# Nanobody variants against staphylococcal VraC

Target, protein VraC from Staphylococcus: MQPYLNDGEETLQVSFSLDEVAQYYSLLKQPTSKTVPPMLCACVWPKFKMFQAFAKETLLLTETVINNFHDIYVENQYTAKLTKIKQRKIKQFIQYTYNLEINKNSIKCINITQIFLERVN

Starting nanobody, numbered sequentially along the chain: DVQLVESGGGLVQAGGSLRLSCAASGFPFIRYLMYWGRQAPGKGREWVSGIAPFPFLEAYAKSVKGRFTISRDNAKNTLYLQMNNLKPEDTALYYCARFPGVGSGGTYWGQGTQVTVSS

Here is the predicted structure of the unmutated complex.
């Protein structure tokens, strides 16, 4: 039973509804847009099987890097790919690096790279 | 079913600090974008700060950035707002809320906790 992806990746098809995105902009009192903000892109993590393993562990987020390449639009189909980039043991911690990429037709739209620490006994 | 219960408000001098808490129940807390809003007397509701589910991406209104810190404890189903260097204009009813997810059931809000900053 592996709580995390070891050497692989997990891929999902995702889309963002106009209604969901419009509610977000309305909340912020901003003009409605058909572009999906990075905050909603980050909400894709719970859709992955690997998320259940993360939800049960105590992890310390130490770094987040966001790279935006292209706008993501409502009512379009995208591929979300979660990749374990590396794992490294540092004394009583394991350091994990994961990348969430959202792309369309193999063209990157956004990358969210995150580094976590997990204490080991 | 869905419940959000805020606490930690009170009366504080300008420049002071408060920590708000929001206890959540009746839904899978860890899957939702959560946020804090506020409503000052005679004014409309204002978004203050939001936090994505894991992996905890945060966003802040310009007026509070650098002074307020949002956080969440998914094991305790609790949302927090640390408010530092408070100003009289921060006086408001503060409420936590759940952003609608897939299959939207609308936004759910708590009753709020009052924060009053004296000059």
């Amino acid at each position: 039973m592996q709580p995390y992806l070891n050497d692989g990746e997990e891929t999902l098809q995702v889309s963002f509804s106009l209604d969901e995105v419009a509610q977000y902009y309305s909340l912020l009192k901003q003009p409605t847009s058909k572009t999906v903000p990075p905050m909603l892109c980050a909400c894709v993590w719970p859709k992955f099987k690997m998320f259940q393993a993360f939800a049960k562990e105590t992890l310390l987020l130490t770094e987040t890097v966001i790279n935006n390449f292209h706008d993501i639009y409502v009512e379009n189909q995208y591929t979300a790919k979660l990749t374990k980039i590396k794992q490294r043991k540092i004394k009583q911690f394991i350091q994990y690096t994961y990348n969430l990429e959202i792309n369309k037709n193999s063209i990157k739209c956004i990358n969210i790279t995150q580094i976590f620490l997990e204490r080991v006994n | 079913d869905v419940q959000l219960v805020e606490s930690g408000g009170g009366l504080v001098q300008a420049g002071g600090s408060l920590r708000l808490s929001c206890a959540a129940s009746g839904f899978p807390f860890i899957r939702y974008l959560m946020y804090w809003g506020r409503q000052a007397p005679g004014k409309g509701r204002e978004w203050v700060s939001g936090i994505a589910p894991f992996p905890f991406l945060e966003a802040y209104a310009k007026s509070v950035k650098g002074r307020f810190t949002i956080s969440r404890d998914n094991a305790k189903n609790t949302l927090y707002l640390q408010m530092n260097n408070l100003k009289p204009e921060d006086t408001a009813l503060y409420y936590c809320a759940r952003f609608p997810g897939v299959g939207s059931g609308g936004t759910y809000w708590g009753q709020g906790t009052q924060v009053t900053v004296s000059s």

All structures and binding effects here are computed predictions, and experiments might show otherwise.

## L to I at position 57

For the binder carrying L to I at position 57, predicted association is disfavored relative to the starting design, our template. In CDR2, L57 rests against target M39, A42 and I66, whereas isoleucine keeps only A42. Binder L33 picks up target Y24, but branching nearer the backbone probably costs too much reach, so leucine stays.

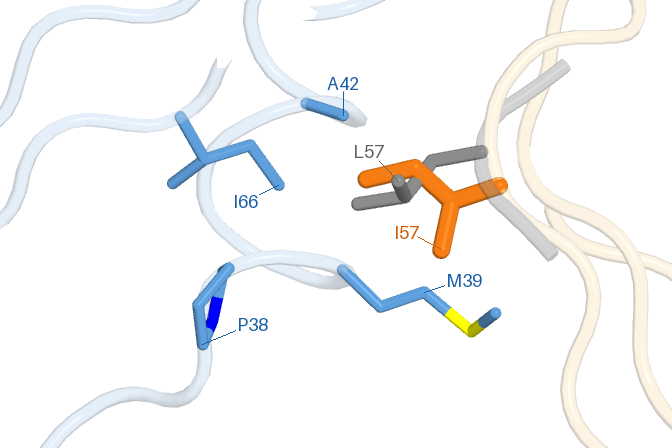
L to I at position 57, with the old side chain gray, the new one orange, and target P38, M39, A42 and I66 blue. Throughout, dashed lines are the polar contacts of just the one model drawn; the text follows the consensus of the predictions, so the two can differ.

## L to F at position 33

With L to F at position 33, this binder is predicted to grip the target worse. L33, in CDR1, sits against target M39 and C43, where a rigid ring may not fit. The candidate has no reliable bound orientation in which to check that, and it is dropped.

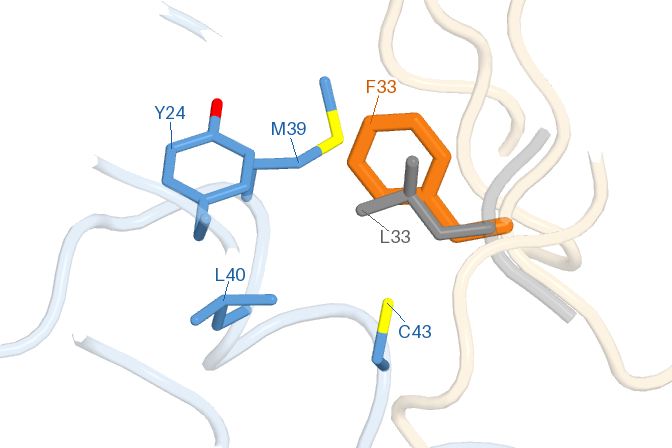
L to F at position 33, beside target Y24, M39, L40 and C43.

## E to T at position 58

With E to T at position 58 in place, the target is engaged better in the model than by the template. Either side chain only grazes target M39, so local contacts explain little, although the backbone of binder G101 gains a hydrogen bond to target Q23. This candidate becomes the template.

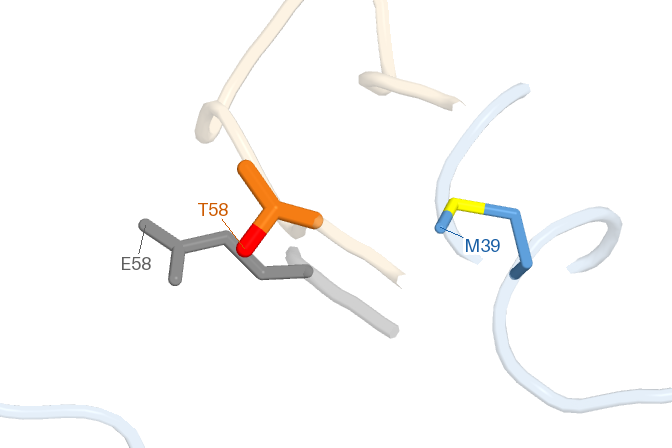
E to T at position 58, near target M39.

## Y to R at position 35

Next comes Y to R at position 35, which greatly diminishes predicted binding. This CDR1 tyrosine lies against target L27, and with arginine the binder cannot be placed with confidence. A charged group is presumably a poor partner for leucine. Y35 stays.

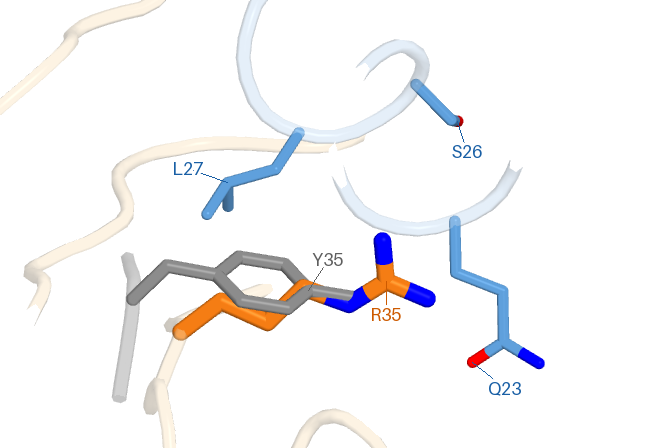
Y to R at position 35, beside target Q23, S26 and L27.

## I to M at position 30, R to I at position 31, F to Y at position 99

For the binder carrying I to M at position 30, R to I at position 31 and F to Y at position 99, modelled association is strongly disfavored. In the template, CDR1 residues I30 and R31 touch target F51 and P46 respectively, with R31 also hydrogen bonding to that proline's backbone. In CDR3, F99 lies against target E20, Q23, Y24 and L40. No dependable complex emerges, the edits cannot be judged separately, and none is kept.

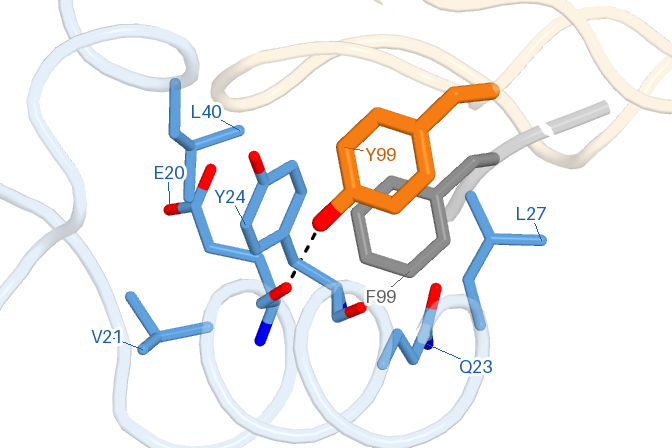
F to Y at position 99, among target E20, Q23, Y24 and L40.

## G to V at position 50, P to I at position 55, P to T at position 100

With G to V at position 50, P to I at position 55 and P to T at position 100, this binder is expected to grip the target better. In CDR2, I55 keeps proline's contacts with target W45 and Q114 and adds A42 and I112, plausibly filling a hydrophobic recess. Binder V50 and T100 only skim the surface.

Elsewhere, binder L33 gains target Y24 and the backbone of binder F56 hydrogen bonds to target T64, while binder R31 loses its bond to target P46. All three edits enter the template.

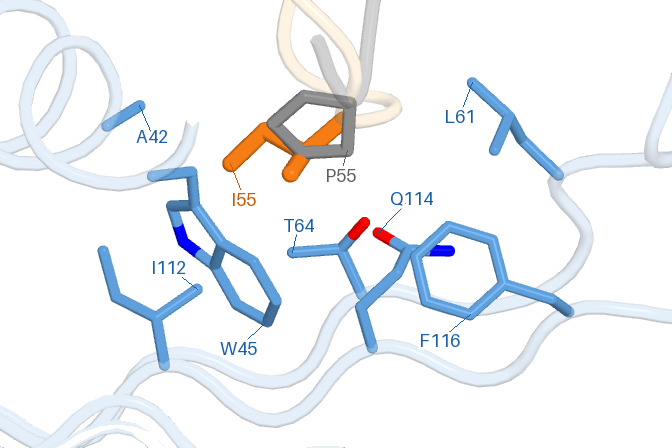
P to I at position 55, among target A42, W45, I112 and Q114.

## V to G at position 50, I to P at position 55

With V to G at position 50 and I to P at position 55 in place, predicted engagement is worse than the template's. P55 gives up isoleucine's contacts and merely brushes target L61. Since binder T100 is unchanged, the V50 and I55 pair evidently contributes, and the contacts suggest mainly I55. Both are retained.

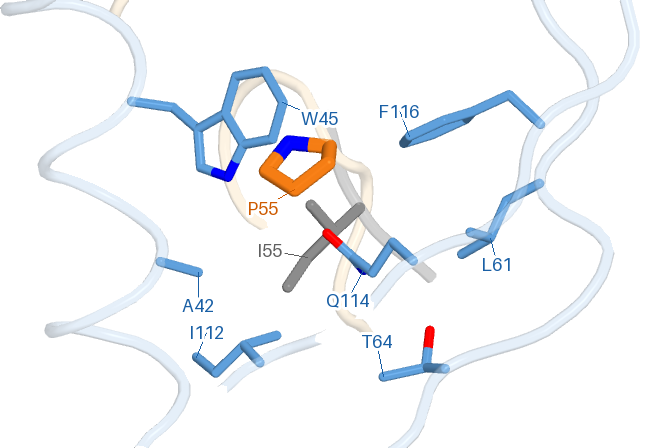
I to P at position 55, with target A42, W45, L61, I112 and Q114.

## V to G at position 50, F to R at position 99

Here V to G at position 50 is paired with F to R at position 99, and computed binding falls sharply. The binder loses the ring that meets target E20, Q23 and Y24, and finds no convincing placement. Earlier templates docked with G50, so arginine is the likelier cause, though it is not tested alone. Neither edit is kept.

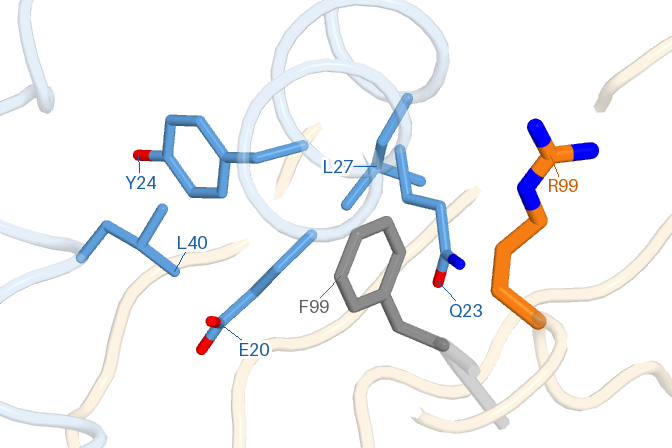
F to R at position 99, facing target E20, Q23, Y24 and L40.

## F to Q at position 99

For the binder carrying F to Q at position 99, predicted association is heavily disfavored. Glutamine hydrogen bonds to target Q23 and the backbone of E20, but loses the contact with target Y24. Those bonds apparently cannot replace the burial of an aromatic ring, and F99 stays.

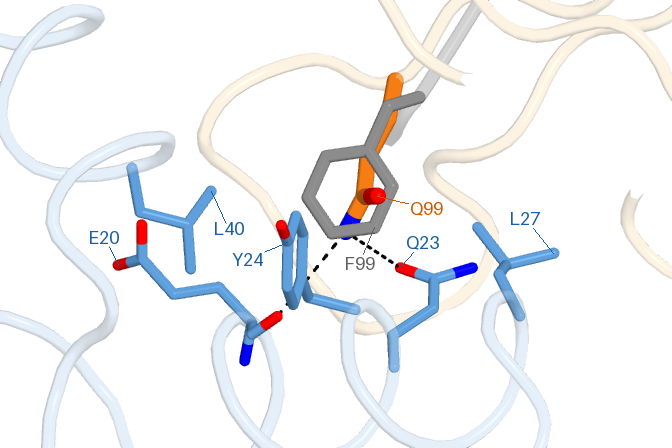
F to Q at position 99, facing target E20, Q23 and Y24.

## L to E at position 57

With L to E at position 57, the modelled grip is far worse. The template's leucine touches target P38, M39 and I66. Glutamate keeps only M39, and neighboring binder F56 loses its backbone hydrogen bond to target T64. Stripping water from a carboxylate on this nonpolar patch is probably costly. The template stands.

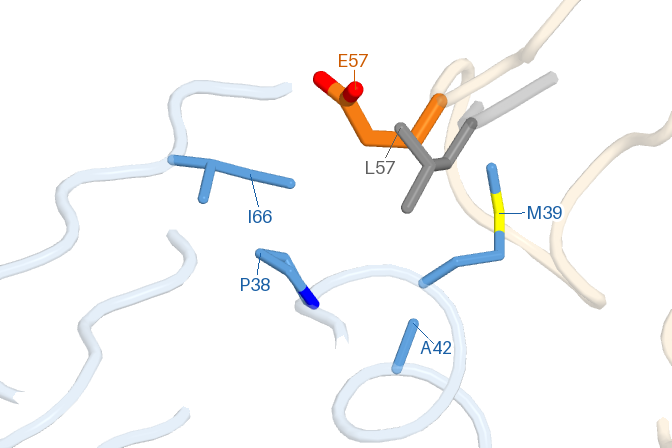
L to E at position 57, beside target P38, M39 and I66.

## L to W at position 33, F to T at position 56

With L to W at position 33 and F to T at position 56 in place, the target is predicted to be engaged far worse. In the template, L33 nestles against target Y24, M39 and C43, and F56 leans on target L61. The candidate has no trustworthy bound geometry and is dropped. Crowding at position 33 would agree with the phenylalanine result, but the threonine may contribute too.

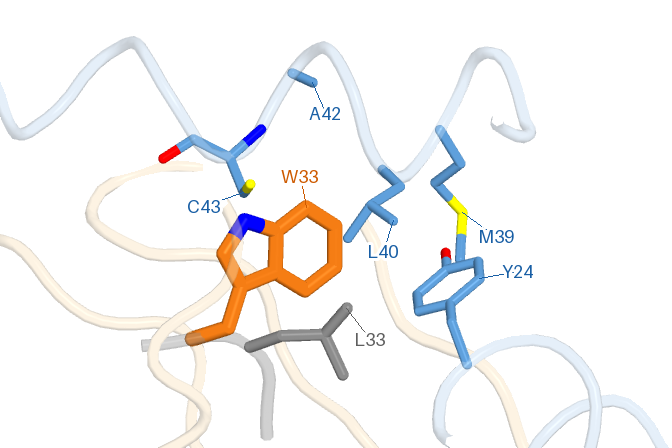
L to W at position 33, among target Y24, M39 and C43.

## P to Y at position 53, F to S at position 99

This candidate combines P to Y at position 53 with F to S at position 99, and predicted binding is greatly diminished. Y53 trades proline's packing against target C43 and P46 for a hydrogen bond to the backbone of target L59, while S99 hardly reaches target E20 and Q23. The whole binder shifts, making some new contacts but pulling its L33 off target Y24 and M39, and its Y35 off target L27. Either edit could be responsible, and neither is kept.

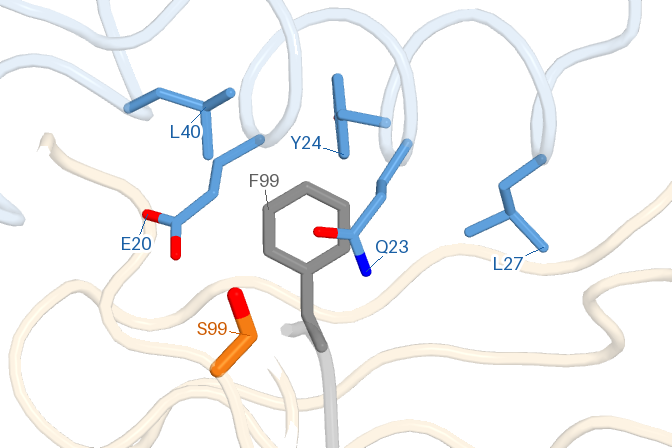
F to S at position 99, facing target E20, Q23 and Y24.

## F to Y at position 56, F to R at position 99, G to Y at position 106

For the binder carrying F to Y at position 56, F to R at position 99 and G to Y at position 106, computed association is strongly disfavored. The template's F56 contacts target L61 and its G106 just grazes target Q23, but the candidate's placement is too uncertain to read. Losing F99 against target Y24 again coincides with a large drop, though the tyrosines may share the blame. The template is unchanged.

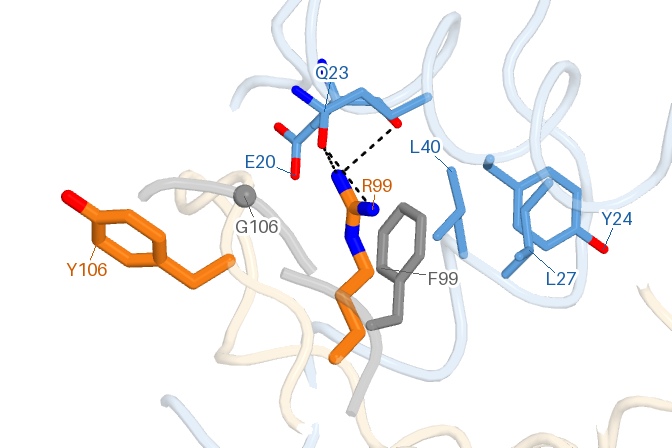
F to R at position 99 and G to Y at position 106, near target E20, Q23, Y24 and L27.

## I to V at position 30, L to P at position 57

With I to V at position 30 and L to P at position 57, the predicted grip is worse. V30 keeps target A55 and adds F51, but P57 only brushes the patch around target M39 and I66. Binder I55 also slips from target A42, W45 and Q114 toward L59 and L61, suggesting that proline distorts CDR2. Both edits are dropped.

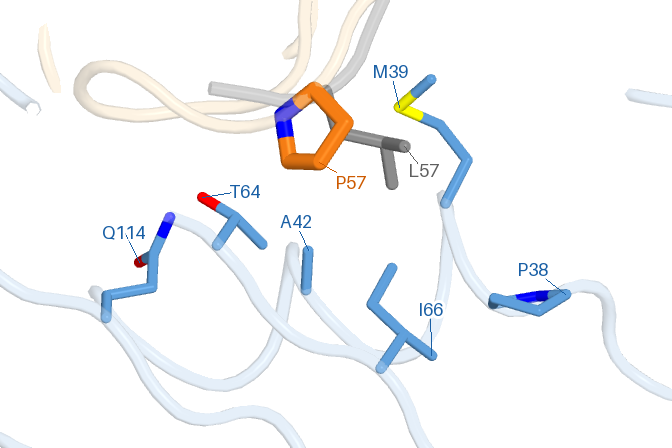
L to P at position 57, near target M39, T64, I66 and Q114.

## P to W at position 53

With P to W at position 53 in place, modelled engagement is far worse than the template's. P53 fits against target C43 and P46, whereas tryptophan leaves the binder without a credible docking position. The indole is probably too large, and the loop may also need proline's rigidity. P53 stays.

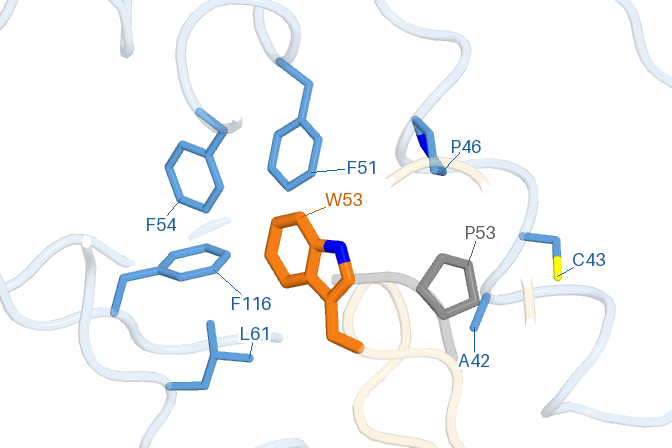
P to W at position 53, laid onto the template's pose beside target A42, C43, P46 and F51.

## F to R at position 56, T to P at position 100

Here F to R at position 56 comes with T to P at position 100, and predicted binding is enhanced. R56 preserves the contact with target L61 and the backbone hydrogen bond to T64, though not the one to Q114. It also lies along target T62 and hydrogen bonds to its backbone. Arginine's aliphatic stem and polar tip seem to suit this strand. The restored P100 only skims target E20 and Q23 but could shape CDR3, so the credit belongs to the pair, and both enter the template.

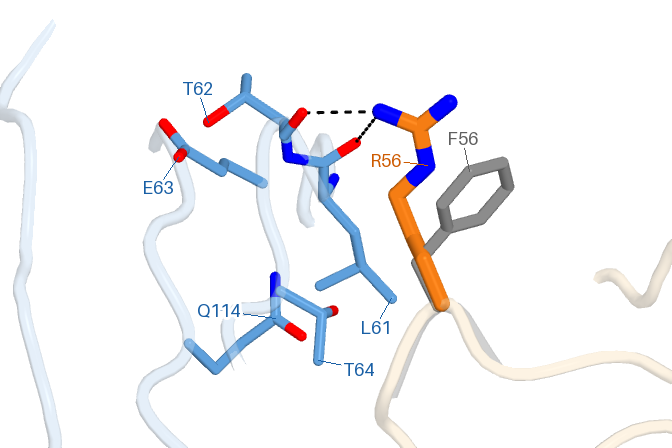
F to R at position 56, along target L61, T62, E63 and T64.

## F to P at position 54

For the binder carrying F to P at position 54, predicted association is strongly disfavored. Proline touches target W45, P46 and F51 just as phenylalanine does, so contact partners alone do not explain the drop. It presumably buries less of that largely aromatic surface or strains CDR2, and binder F99 also loses target L40. Binder F54 stays.

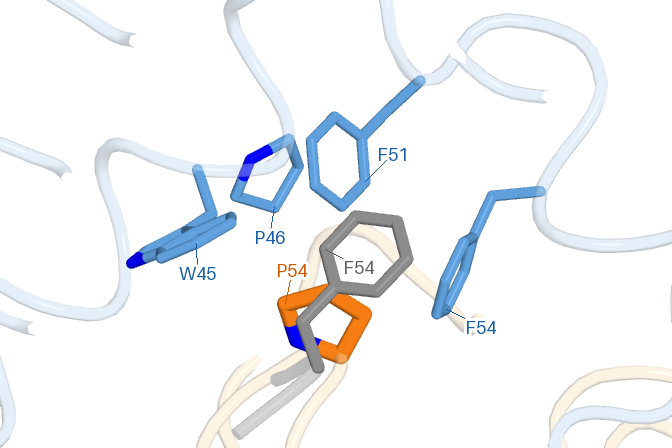
F to P at binder position 54, beside target W45, P46, F51 and F54.

## What VraC wants from a binder

The best design carries G to V at position 50, P to I at position 55, F to R at position 56 and E to T at position 58. It is predicted to bind far better than the start, with a confidently modelled interface.

Final sequence: DVQLVESGGGLVQAGGSLRLSCAASGFPFIRYLMYWGRQAPGKGREWVSVIAPFIRLTAYAKSVKGRFTISRDNAKNTLYLQMNNLKPEDTALYYCARFPGVGSGGTYWGQGTQVTVSS

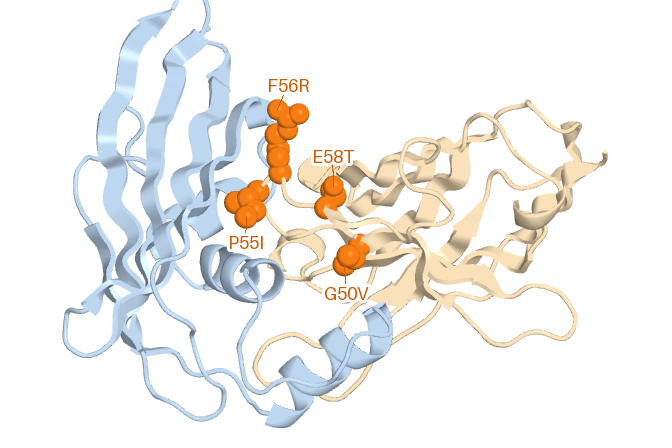
The final complex, with the target pale blue, the binder pale orange, and side chains that differ from the start as orange spheres.

The predictions favor a largely hydrophobic interface built around CDR2. That means a compact P53 against target C43 and P46, an aromatic F54 against target W45 and F51, an aliphatic I55 reaching target A42 and I112, and L57 spanning target M39 and I66. Outside that loop, they favor F99 against target Y24, a modest L33 beside target M39 and C43, and Y35 on target L27, which the untested framework residue W47 also contacts.

Polar side chains are favored at binder position 58, as threonine, and apparently at 56, where arginine reaches the target backbone. The models argue against large rings at binder positions 33 and 53, arginine at 35, glutamate at 57, proline at 54 or 57, and trading the ring at 99 for hydrogen bonds.